Minibinder mutations against a Clostridium TIGR04540 family protein

A tryptophan, the only one in the target sequence, marked the largely helical site studied here on a TIGR04540 family protein from Clostridium. All structures and binding outcomes below were computed, and none was measured.

Target sequence: MEIKIFYKNQVEVAKALNNLIDKYWEDEIEENILFDGISKIIKNNENKIIKNGTYTTIIQQRCGKRRLEIVDSIVKSNGI

Starting binder, 66 residues: SNDDIILFLQNALAYFERSAAETGDPEDAAIARFTKRRNPRFSRAVIAEEGPSASNARRVLRELTQ

A model of the two together, with the target as the first chain:
């Protein structure tokens, strides 16, 4: 699995998040890979994912509520 | 850290169990069961509840597909 530091745009960020989460649910990667990959993508691409404390419209549309709950769960465990 | 991963699993489990109960969505229920099995604490509880035949990997995968 290839994870970049920076993604070109919001659609590419969403694809990267979705790929990790889908592989996790398909039992292809474990929690440590998912956690580190999602955290790395968010850390380095936050301005494409979150604006004014909420997910951008493109991220919401492309990732969907179910996948973004995985993202939320990871973010909560990181900072809190 | 392992504590962060356990907290992630607990957070995800809480959401998907609640969502499945409120909406009846079978996919949320399947994700909840998958997530519960991933947490070693919950996995031991599931095994004890279902007994020695509760090697649940095949069952969870079947439920994730329907």

That tryptophan, Trp25, met Ile31 and Phe34 on the binder's second helix, while binder Arg38 formed a salt bridge with target Glu31. From the binder's first helix, Phe8 reached into a mostly hydrophobic patch that included target Leu34, Phe35, Ile70 and Ile74. Binder Asp25, Glu27 and Asp28 gathered around target Arg66. Each mutant was made from the current lead, meaning the best binder up to that point.

1. N11D with F16L was predicted to weaken binding greatly, and the starting design remained the lead. On the binder's first helix, Asn11 had rested against target Ser73, and Phe16 against target Arg66, Glu69 and Ile70. The mutant could not be placed reliably on the target. A new charge at the interface and the loss of a broad aromatic ring were both plausible costs, but their effects were not separated.

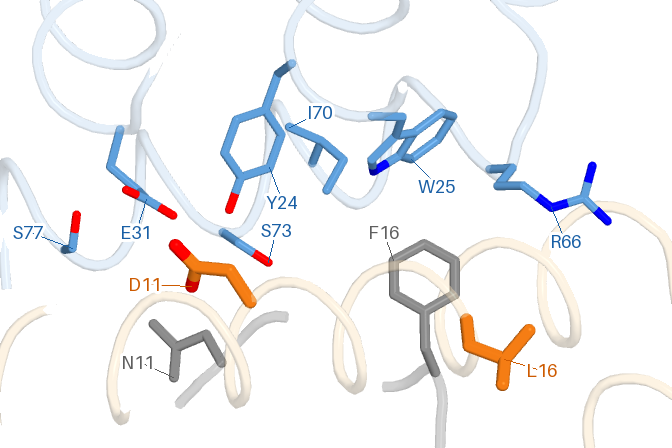
N11D and F16L laid onto the earlier pose, with old side chains gray, new ones orange and target residues, including Arg66, Ile70 and Ser73, blue. Dashes in these pictures mark polar contacts in a single prediction; the text goes by what most predictions agree on, which may be fewer bonds.

2. D4S, L7S and N56L together were predicted to strengthen binding, and this mutant became the current lead. On the first helix, Ser4 kept the aspartate's contact with target Phe35 and its backbone hydrogen bond to target Ser77. Binder Ser7 touched that serine, as leucine had. Position 56, on the third helix, made no lasting target contact either way. These unchanged contacts did not explain the gain.

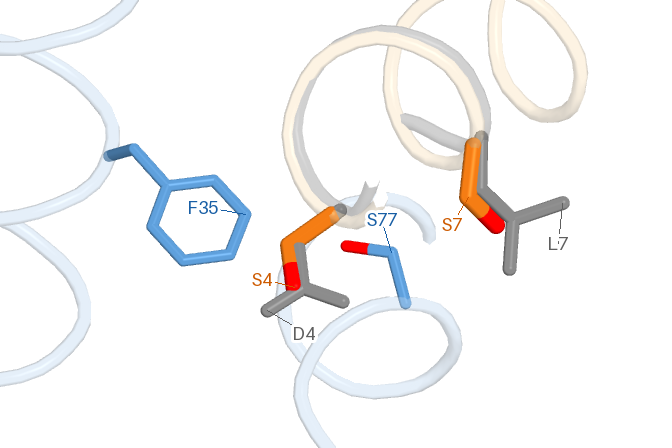
D4S and L7S beside target Phe35 and Ser77.

3. Y15Q weakened predicted binding and was dropped. Tyr15, on the first helix, had lain against target Glu69. Glutamine kept that contact and added a hydrogen bond to the same residue. The ring's broad surface was probably worth more than the new bond, since exposed polar groups can already bond with water.

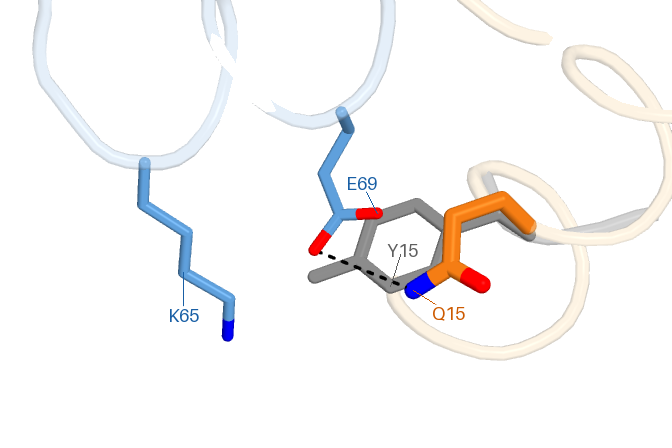
Y15Q near target Lys65 and Glu69.

4. With N11L and S55G, binding was predicted to strengthen, and both were carried forward. Binder Asn11 had touched target Ser73 and hydrogen-bonded to its backbone. Leucine gave up the bond but lay against both Ser73 and Lys76 of the target, perhaps benefiting from the lysine's nonpolar stem. Hydrogen bonding to target Ser77 also shifted from the backbone of binder Ser4 to binder Ser7 and the Phe8 backbone. Position 55, on the third helix, remained without steady contact, making N11L the likelier contributor, though it was not tested alone.

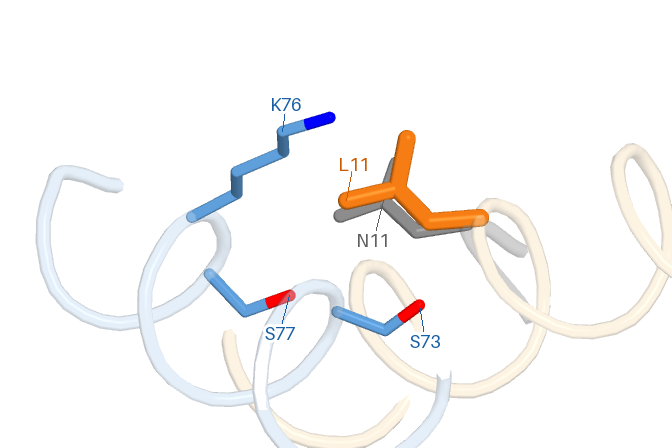
N11L with target Ser73, Lys76 and Ser77.

5. F8W, Y15A and E27Q were predicted to weaken binding sharply and were discarded. Binder Trp8 occupied the same patch as phenylalanine, but the hydrogen bonds from positions 7 and 8 to target Ser77 disappeared. Ala15 offered target Glu69 much less surface, and Gln27, on the second helix, replaced a salt bridge to target Arg66 with a hydrogen bond. A new backbone hydrogen bond from binder Ala12 to target Ser73 evidently did not compensate. Any of the mutations could have contributed.

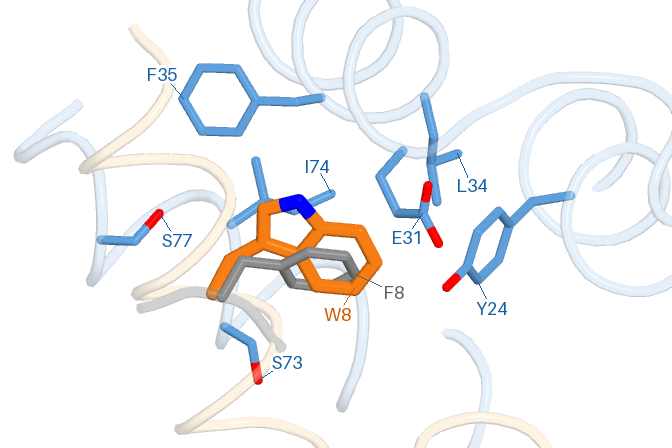
F8W among target Tyr24, Leu34, Phe35, Ile74 and their neighbours.

6. F8I, Y15N and D25Y made predicted binding far weaker, so the lead stood. No dependable complex emerged. The mutations removed the rings facing the target's hydrophobic patch and Glu69, along with the loop charge that had paired with target Arg66. Isoleucine is hydrophobic, but its short, branched shape may have been a poor substitute for a flat ring.

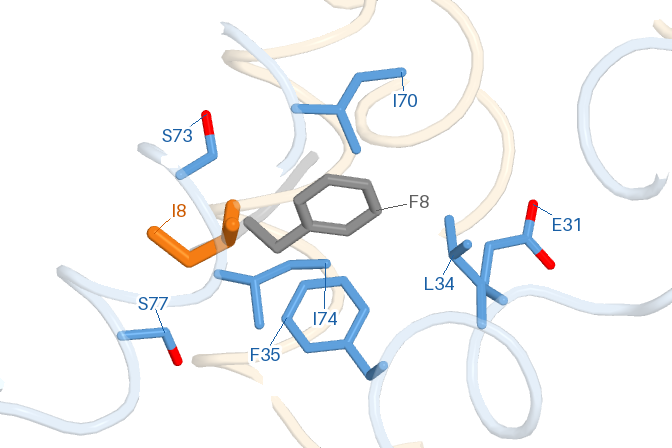
F8I with target residues including Leu34, Phe35, Ile70 and Ile74.

7. Combining F8Q and L9Y was predicted to weaken binding severely, and neither was kept. The binding arrangement became uncertain. Glutamine would have put a polar amide where binder Phe8 had met mostly nonpolar surfaces, and tyrosine would have added bulk where Leu9 had touched target Glu31. Either could have unsettled the first helix.

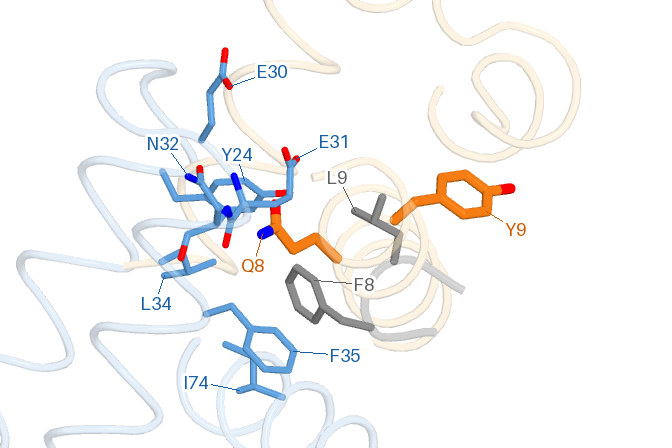
F8Q and L9Y superimposed on the earlier pose, near target Glu31, Leu34, Phe35 and Ile74.

8. S4D with S7E brought a large predicted weakening and was set aside. Binder Asp4 still touched target Phe35 and regained a backbone hydrogen bond to target Ser77. Glu7 lay against that serine without the hydrogen bond Ser7 had made, while binder Phe8 lost its own bond to it and its contact with target Tyr24. A longer, charged side chain at position 7 may have disturbed the close approach of the helix.

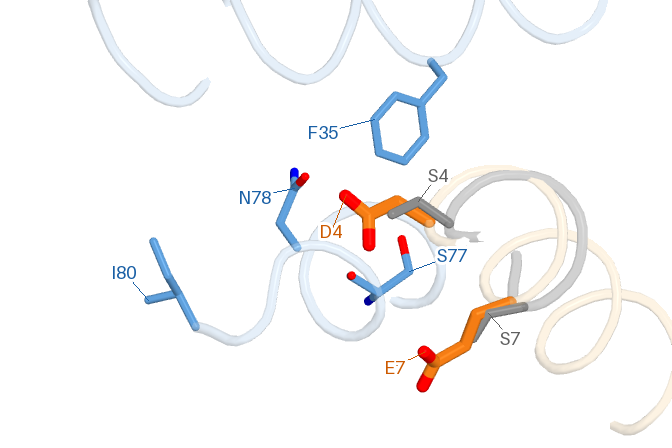
S4D and S7E near target Phe35, Ser77, Asn78 and Ile80.

9. S4D with A12L was predicted to weaken binding greatly, leaving the lead unchanged. Position 4 stayed against target Phe35. Ala12, on the first helix, had only grazed target Ile70 and Ser73, whereas leucine pressed against target Glu69 and Ile70. Meanwhile binder Ser7, Phe8 and Leu11 lost interactions with target Ser77, Tyr24 and Lys76, respectively. The larger side chain may have acted as a wedge, making contacts at its neighbours' expense.

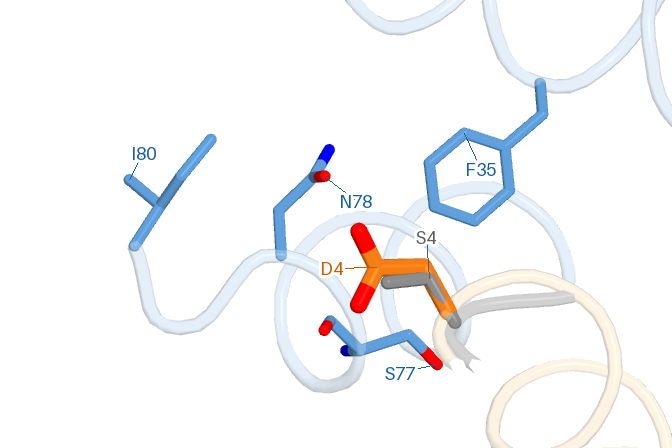
S4D beside target Phe35, Ser77, Asn78 and Ile80.

10. After I31V, F34L and A54L, predicted binding was much weaker, and the mutant was dropped. It had no trustworthy placement. Binder Ile31 and Phe34 had covered target Trp25, with Phe34 also reaching target Tyr24, so smaller side chains may have left these rings poorly covered. Added bulk at third-helix position 54, which had brushed target Asp27, could also have mattered.

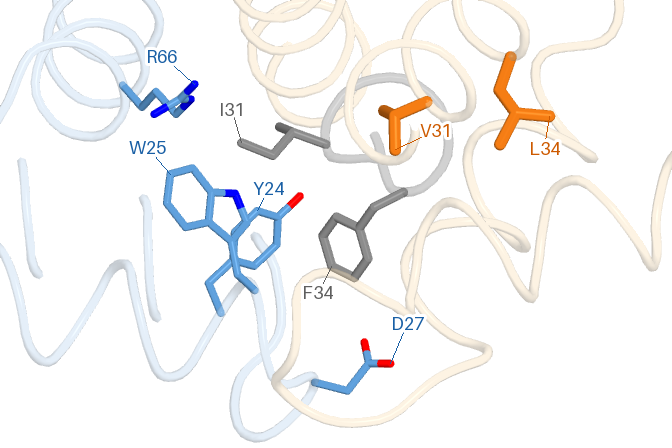
F34L and I31V laid onto the earlier pose, with target Tyr24, Trp25, Asp27 and Arg66.

11. R38A was predicted to weaken binding sharply and was not retained. Arg38, on the second helix, had both lain against target Glu31 and paired with its charge. Alanine has neither the reach nor the charge, and no reliable complex was found. This single mutation tied the loss to position 38, probably through the missing salt bridge and packing.

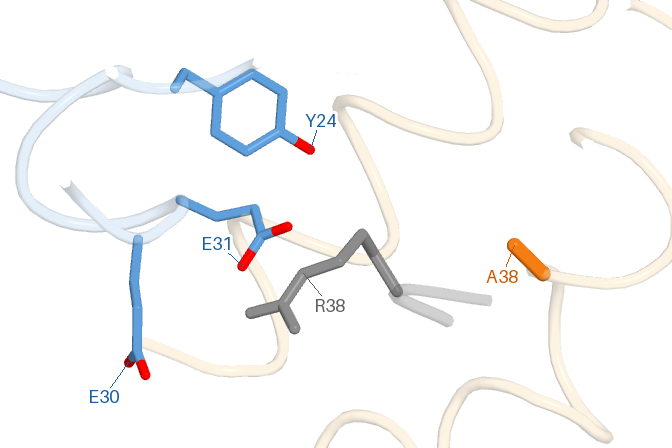
R38A superimposed on the earlier pose, near target Tyr24, Glu30 and Glu31.

12. I5Q, D28Q and R38N greatly weakened predicted binding, and the lead held. The mutant's position on the target was unresolved. Binder Ile5 had touched target Glu31, Asn32 and Phe35, while Asp28 and Arg38 had formed salt bridges with target Arg66 and Glu31, respectively. Neutral amides cannot preserve such charge pairs. Given the R38A result, losing the arginine might have been enough.

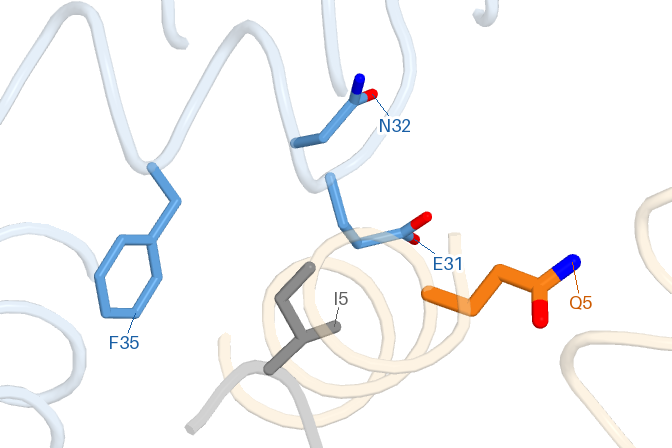
I5Q laid onto the earlier pose, beside target Glu31, Asn32 and Phe35.

13. N39F was predicted to strengthen binding greatly and gave the new current lead. Neither residue at this second-helix position made steady contact with the target. Elsewhere, binder Phe42 gained contact with target Glu31, and binder Phe8 lost contact with target Tyr24. The new ring may have adjusted packing within the binder, although the contacts did not establish a mechanism.

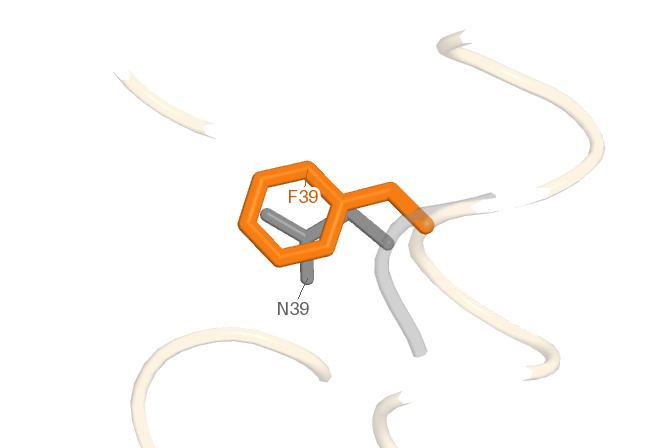
N39F, with no target residue close enough to be drawn.

14. S4D alone left predicted binding about the same, and serine was retained. Ser4 had touched target Phe35 and hydrogen-bonded to the backbone of target Ser77, while aspartate touched both without that bond. This tolerance suggested that S7E and A12L had driven the losses in mutants 8 and 9, although those came from an earlier lead.

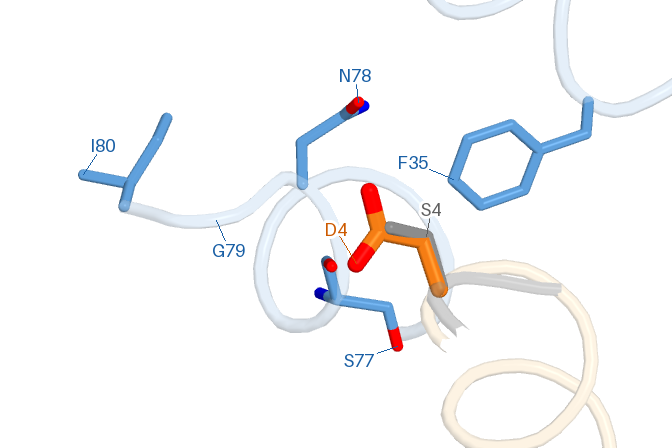
S4D with target Phe35, Ser77, Asn78, Gly79 and Ile80.

15. D3W, F8L and I31W were predicted to weaken binding severely and were discarded. No convincing bound arrangement remained. Asp3, on the first helix, had only skimmed target Ile80. Leucine removed the ring from the hydrophobic patch, and tryptophan may have been too large where binder Ile31 had met target Trp25 and Arg66. The individual effects could not be distinguished.

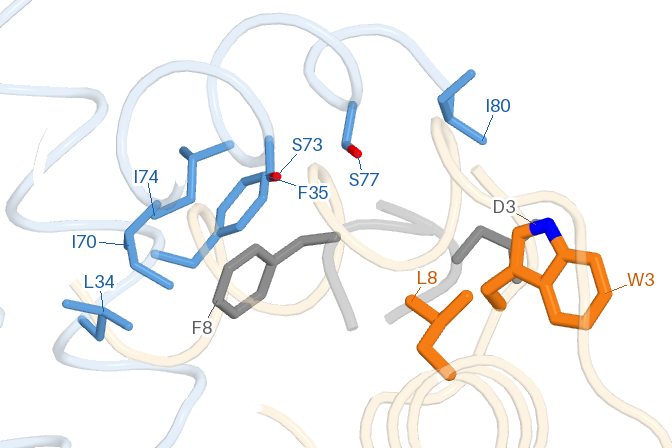
F8L and D3W superimposed on the earlier pose, with target residues including Phe35, Ile70, Ile74 and Ile80.

16. S19I, S43A and R62E made little difference to predicted binding and were not adopted. These positions, on the first, second and third helices, had no persistent target contact before or after. A salt bridge appeared between binder Arg38 and target Asp27 without evident benefit.

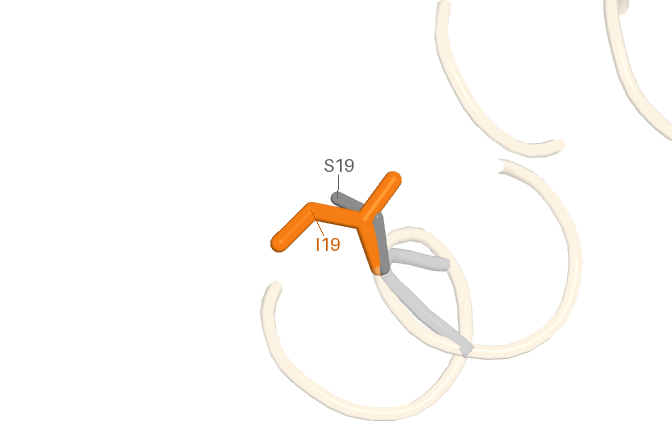
S19I, with no target residue near enough to appear.

The best design was mutant 13, which carried D4S, L7S, N11L, N39F, S55G and N56L and was predicted to bind far more strongly than the start.

Final binder: SNDSIISFLQLALAYFERSAAETGDPEDAAIARFTKRRFPRFSRAVIAEEGPSAGLARRVLRELTQ

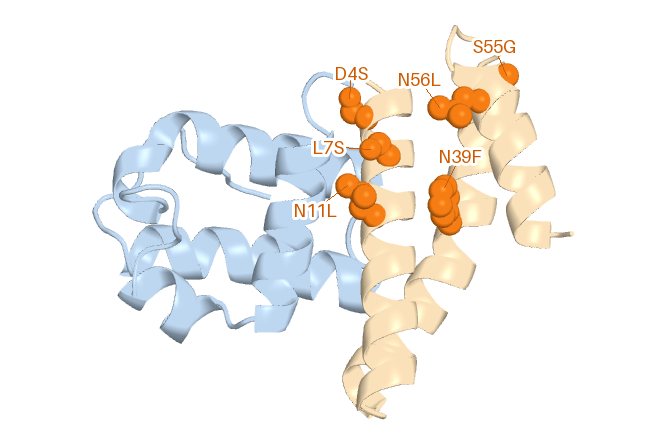
The final complex, with the target pale blue, the binder pale orange and side chains that differ from the start as orange spheres.

Overall, the predictions favored a first helix with Phe8 in the target's hydrophobic patch, Tyr15 and Phe16 near target Glu69, and Leu11 against target Ser73 and Lys76. Small residues appeared to suit binder positions 7 and 12, while position 4 accepted serine or aspartate. Further along, the favored binder kept acidic residues at 25, 27 and 28 around target Arg66, hydrophobic Ile31 and Phe34 over target Trp25, and Arg38 paired with target Glu31. Phe39 helped without steady target contact.

Single mutations gave the clearest support to binder Tyr15, Arg38 and Phe39. Every replacement of Phe8 fared much worse, though always alongside other mutations. The predictions argued against trading interface rings for smaller or polar side chains, removing charge partners, and adding bulk where the helices already lay close together.